The target is a cupin from Bacillaceae: MKLYQYAQRKTDSMLYQSYHFNTILSQTGDVKINYISLAPYDYAPKTEATIPKLLLIISGEGWIANSEGRIYVNFGEAVFWKAGEYVEFGSADGMTCISIEGFEISPDTWLQVLHKGTTSS

The starting design was a 64-residue minibinder: SYEAQKAYLRRRVDANRALYESVRKRFEGNEAAVGAIEVVRPVIDENVSRLEGAIREVERAERQ

Two binder helices lay across the target's strands and neighbouring loops. On helix 1, R12 and N16 made polar contacts with target D30, while L19, V23 and F27 covered a surface including target L25, V31, I33, Y35 and I98. On helix 2, A36, V39, V40 and V43 met a patch formed by target Y6, L56, I100 and W110. All structures and outcomes here were computed, not measured.

## Variant 1: N47I

With N47I, the binder was predicted to bind the target far more readily. On helix 2, asparagine had only grazed target D30 and V31, whereas isoleucine packed against both, probably offering the valine a better nonpolar partner. Binder N16 also gained a hydrogen bond to the backbone of target D30. This became the best design so far.

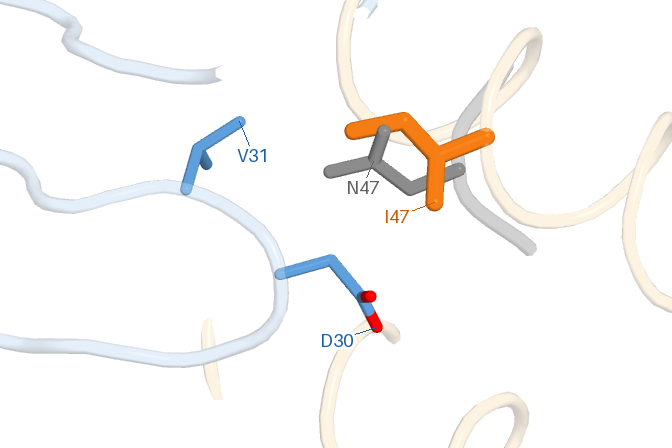
N47I beside target D30 and V31, with the old side chain gray, the new one orange and target residues blue. Throughout, dashed lines are the polar contacts of just the one model drawn; only those that persist from model to model count as bonds in the text.

## Variant 2: A32I

A32I seemed to hurt predicted binding badly. This helix 2 alanine had rested on target Y16, and isoleucine lay against target I58 instead. A stiff, branched side chain may fit poorly here, though the contacts do not explain so large a loss. A32 stayed.

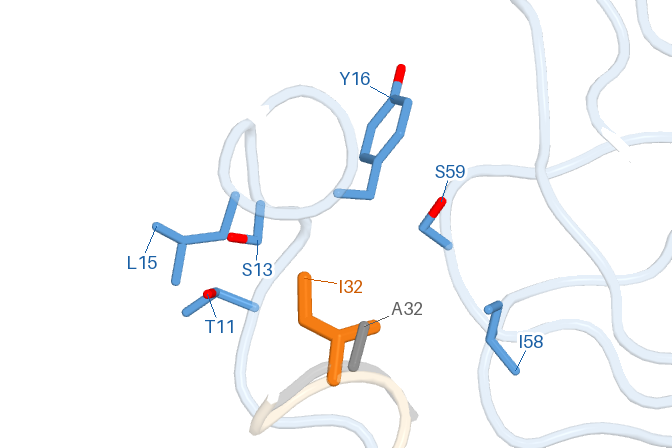
A32I among target T11, S13, L15, Y16, I58 and S59.

## Variant 3: F27W+I47R

Carrying F27W+I47R, the binder was expected to attach far less firmly. Binder F27 had covered target L25, Y35 and I98, and I47 had met target D30 and V31, but the variant could not be placed reliably. Either the larger ring or the long charged arginine might have been responsible, and neither was kept.

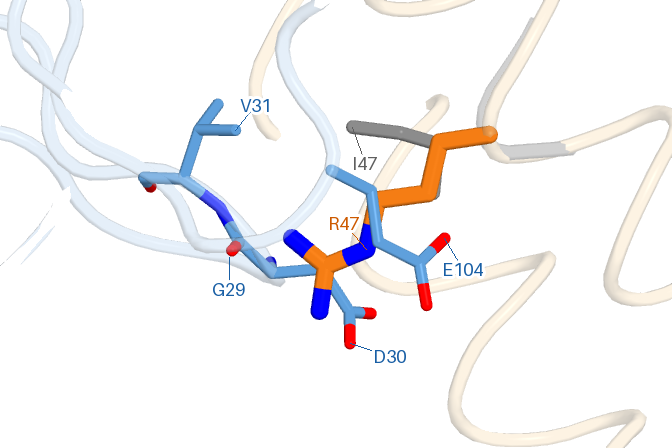
I47R laid onto the earlier design's pose, near target G29, D30, V31 and E104.

## Variant 4: E31P+A32D

Under E31P+A32D, the computed affinity hardly moved. Binder position 31 made no lasting target contact as either residue. At position 32, aspartate left target Y16 and only brushed I58, S59 and F75, which suggests that its charge stayed exposed to water. The pair was not adopted.

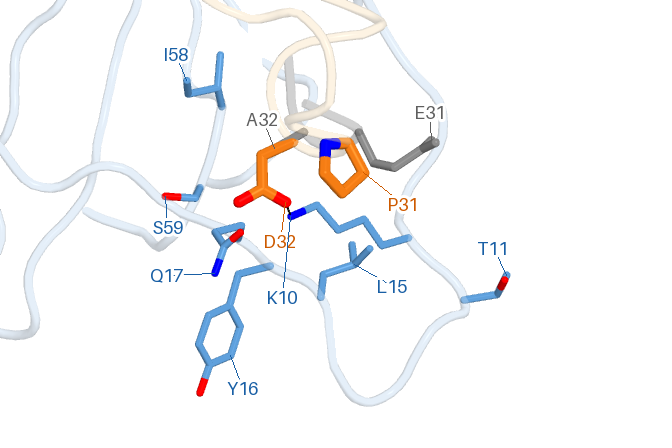
E31P+A32D with nearby target residues, including Y16, I58 and S59.

## Variant 5: L19R

With L19R, the modelled binder bound far less readily. From helix 1, leucine had packed against target Q27, V31 and I33. Arginine retained only I33, and binder N16 lost its hydrogen bond to the target D30 backbone. A charged group probably suits this partly hydrophobic surface poorly, and L19 was retained.

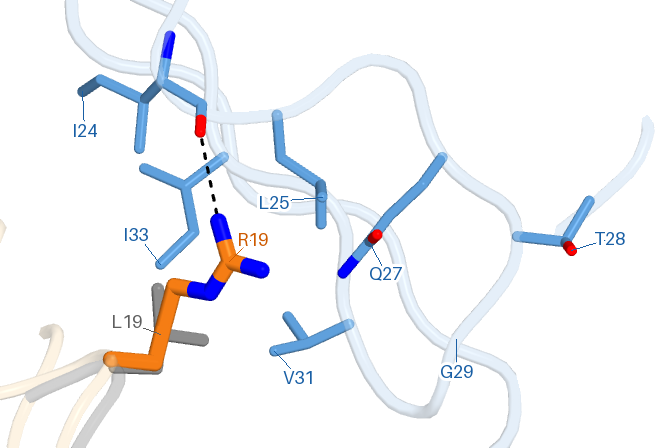
L19R with surrounding target residues, including Q27, V31 and I33.

## Variant 6: A33W

A33W appeared to hurt binding in the prediction. Alanine had scarcely reached target I98, and tryptophan packed against it. Although other contacts also formed, binder A36 lost target L56 and binder V40 lost target I100. The large ring may have propped helix 2 away from its patch. The mutation was dropped.

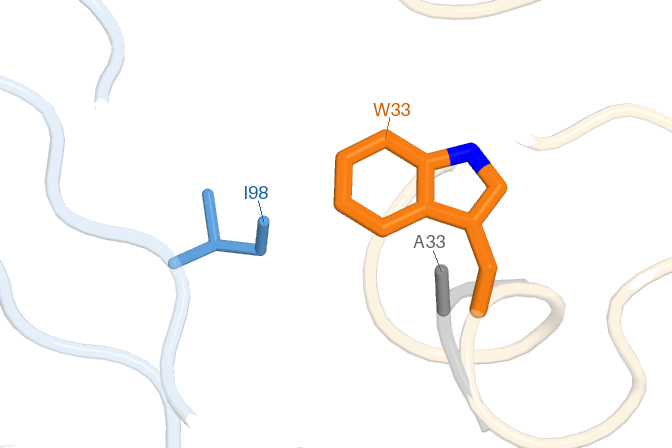
A33W next to target I98.

## Variant 7: R26L+I47K

Carrying R26L+I47K, the binder was predicted to hold on much less firmly. Position 26 touched target L25 before and after. Lysine at 47 still met target D30 and V31 and added a hydrogen bond to the target F103 backbone, while binder N16 lost its bond to the D30 backbone. Partly burying a charge may have cost more than the new bond returned, but R26L could share the blame. Both were discarded.

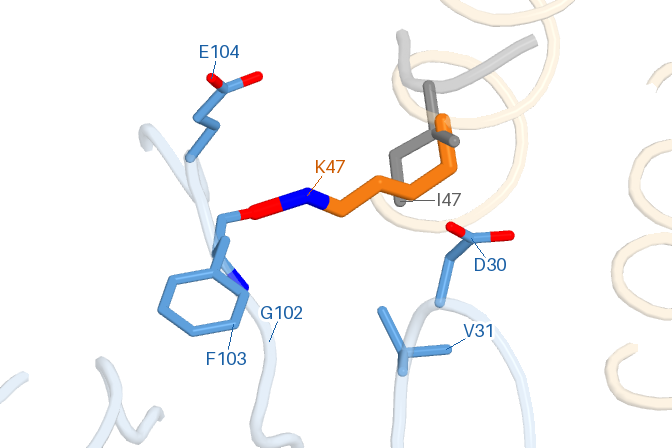
I47K beside target D30, V31, G102, F103 and E104.

## Variant 8: F27K

Under F27K, the predicted affinity fell sharply. Phenylalanine had spanned target L25, Y35 and I98, whereas lysine found no stable partner and the binder shifted on the target. The ring therefore looked like a hydrophobic anchor for helix 1, and it stayed.

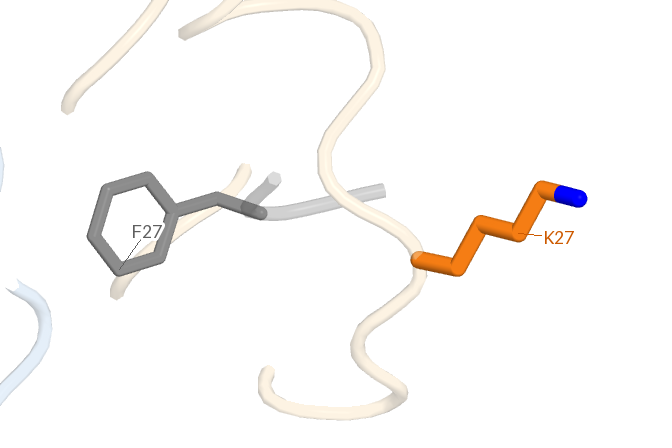
F27K with the old binder laid onto the new pose and no target residue close enough to draw.

## Variant 9: R12Y

With R12Y, the binder was expected to bind far less readily. Arginine had formed a salt bridge with target D30, and with tyrosine no dependable binding arrangement emerged. A neutral ring cannot replace that charge pairing, and its bulk may also have interfered. R12 was kept.

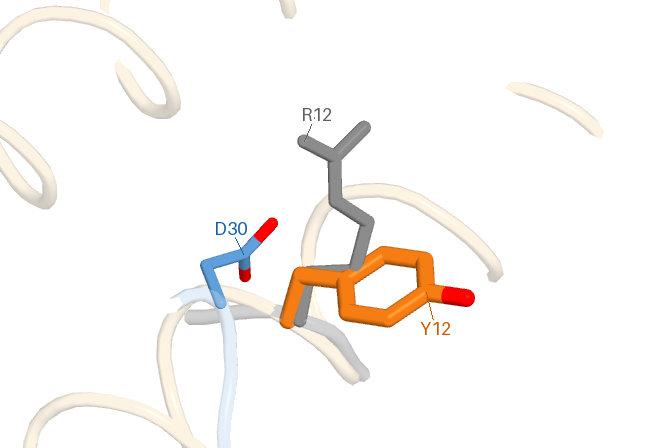
R12Y laid onto the earlier design's pose, near target D30.

## Variant 10: A32D

A32D alone seemed neutral for computed binding. Aspartate again traded target Y16 for glancing contact with I58, S59 and F75. The match with variant 4 suggests that E31P had made little difference there. The best design so far still carried only N47I.

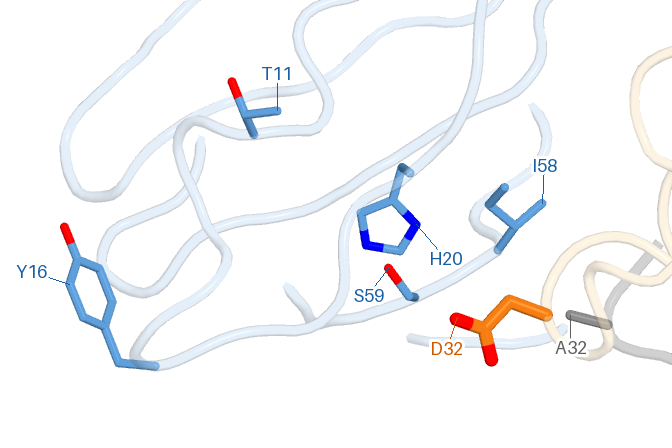
A32D among target T11, Y16, H20, I58 and S59.

## Variant 11: P42L

Carrying P42L, the binder was predicted to attach more firmly. Both residues packed against target W110, so a change of partner does not explain the gain. Proline lacks the backbone NH needed for regular helical hydrogen bonding, and leucine may have steadied helix 2 while covering the tryptophan ring. P42L joined N47I in the best design so far.

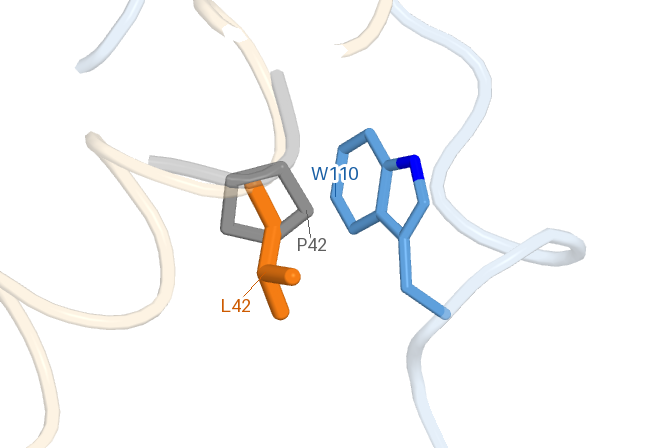
P42L beside target W110.

## Variant 12: V39F

Under V39F, the modelled affinity moved downward. Valine had touched target Y6, L56 and W110, and phenylalanine gave up Y6 while adding L54, I100 and L111. However, binder L42 lost target W110, and binder L19 and S22 lost target Q27. The ring apparently made room for itself at the expense of other contacts. V39 stayed.

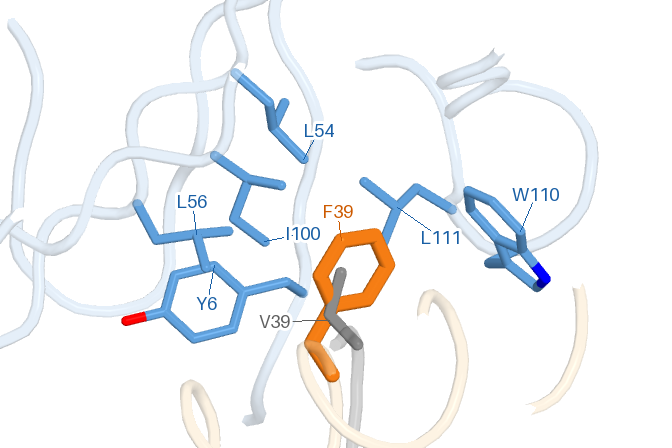
V39F among target Y6, L54, L56, I100, W110 and L111.

## Variant 13: R12N+R26K

With R12N+R26K, the binder was computed to bind less readily. The short, neutral asparagine lost the salt bridge to target D30, and binder N16 also let go of D30. Lysine at 26 only skimmed target L25, where arginine had packed. Losing the hold on D30 is a plausible cause, although the two mutations were not separated. Neither was carried forward.

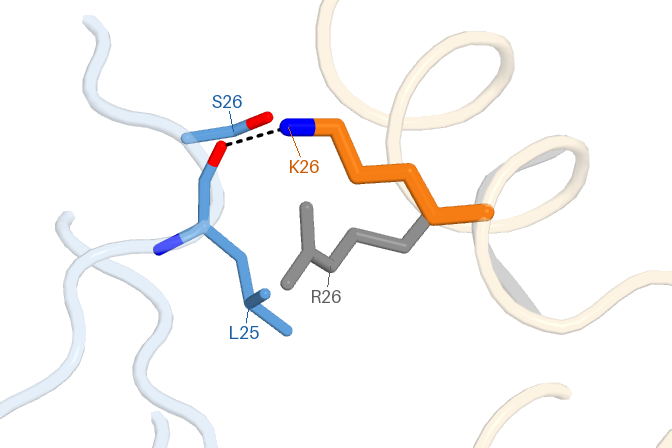
R26K near target L25 and S26.

## Variant 14: A32R

A32R appeared to leave predicted binding about the same. In the best design so far, alanine lightly touched target S13 and I58, and arginine made similarly faint contact with I58, S59 and F75. Tolerance of either charge suggests a rim position where polar side chains can turn toward water, whereas isoleucine had pressed onto the target. A32 was retained.

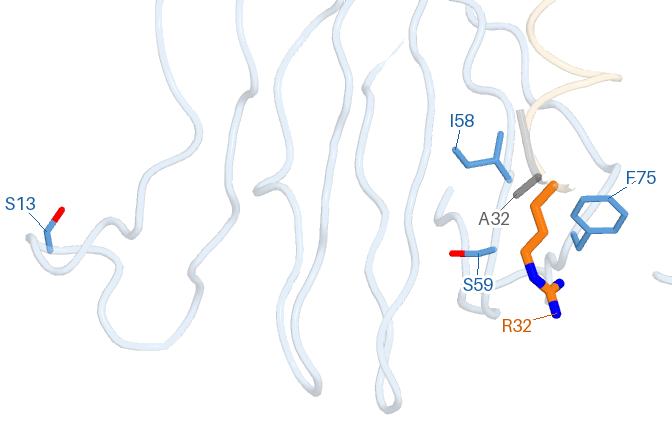
A32R near target S13, I58, S59 and F75.

## Variant 15: A36D+R50N

Carrying A36D+R50N, the binder was expected to attach much less firmly. Binder A36 had sat against target Y6 and L56, and R50 had formed a salt bridge with target E104. The variant had no trustworthy placement. A charge on the hydrophobic patch, the missing salt bridge or both could account for this, and the pair was rejected.

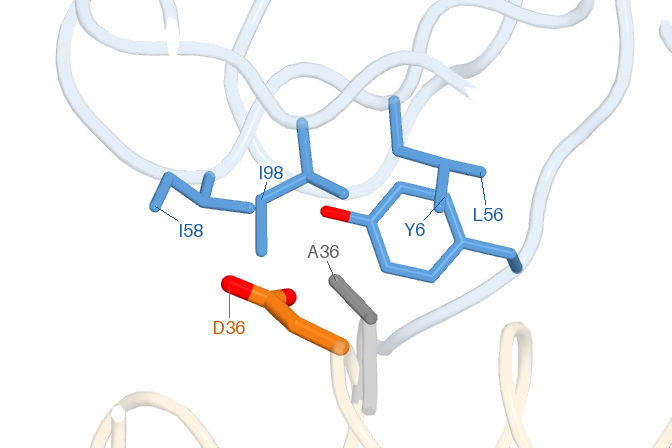
A36D laid onto the earlier design's pose, among target Y6, L56, I58 and I98.

## Variant 16: E52Q

Under E52Q, the predicted affinity was essentially unchanged. Neither residue at this helix 2 position kept contact with the target, so removing the charge presumably mattered little to the interface. The mutation was not kept.

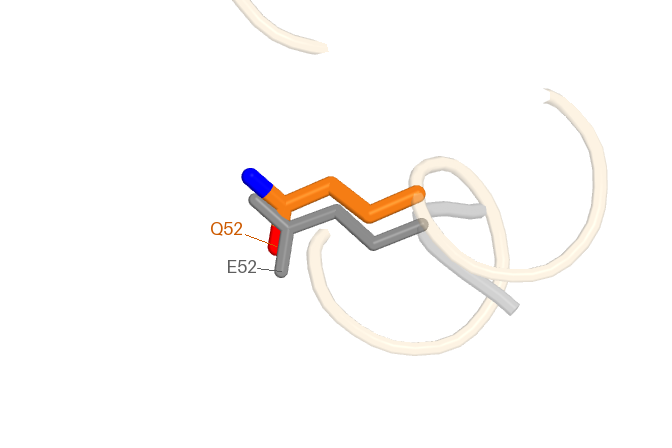
E52Q, with no target residue close enough to draw.

## Variant 17: S22E+E46A

With S22E+E46A, the binder was predicted to bind more readily. The hydrogen bond from position 22 moved from target Q27 to S26, and position 46 exchanged a hydrogen bond to target W110 for packing against it. Binder N16 gained a hydrogen bond to target T28 while losing the one to the D30 backbone, and L19 picked up target S26. Glutamate's longer reach, alanine's nonpolar contact or both may have helped. Both entered the best design so far.

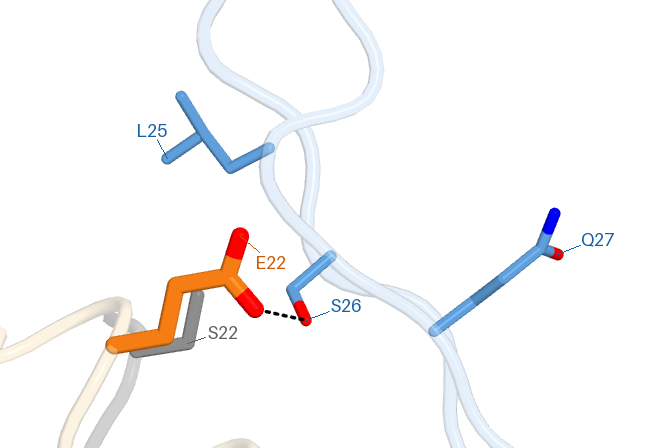
S22E beside target L25, S26 and Q27.

## Variant 18: R12K+A46E

R12K+A46E seemed to hurt modelled binding severely. Lysine preserved the salt bridge to target D30, and position 46 returned from packing against target W110 to hydrogen bonding with it. Binder N16 and L19 both lost target T28. Lysine may have held helix 1 differently from arginine, or glutamate may have suited the tryptophan less well than alanine. Their effects could not be separated, and both were dropped.

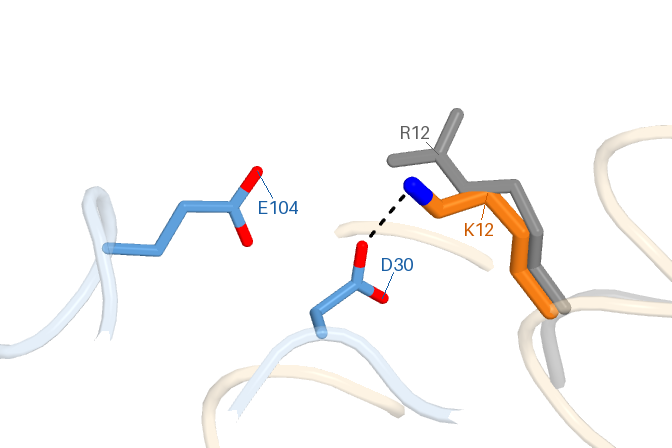
R12K with target D30 and E104.

## The final design

The best design overall carried N47I+P42L+S22E+E46A. Its interface was modelled with confidence, and it was predicted to bind far better than the starting design.

Its sequence was: SYEAQKAYLRRRVDANRALYEEVRKRFEGNEAAVGAIEVVRLVIDAIVSRLEGAIREVERAERQ

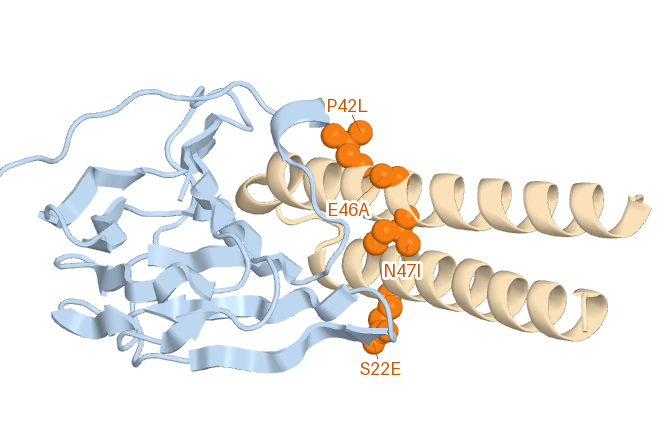
The whole final complex, with the target pale blue, the binder pale orange and side chains that differ from the start as orange spheres.

## What this target wants

The predictions favored a closely fitted hydrophobic face. On helix 1, that meant leucine at 19 over target V31 and I33, and phenylalanine at 27 over target L25, Y35 and I98. On helix 2, it meant small nonpolar residues at 36 and 39 against target Y6 and L56, leucine at 42 against target W110, and isoleucine at 47 against target D30 and V31, the source of the largest gain. Binder V23, V40 and V43 completed this face but were never varied.

Around it, the favored design used polar partners: binder R12 with target D30, N16 with target T28 and D30, E22 with target S26, and R50 with target E104. The benefit of binder E22 and A46 was seen only as a pair.

The predictions argued against charges on the hydrophobic face, against replacing binder R12, and against large rings at 33 or 39 or isoleucine at 32. Positions 31 and 52 tolerated the changes tried, as did 32 when given a charge, but offered no gain. Bulky side chains that added contacts locally while disturbing others came out worse.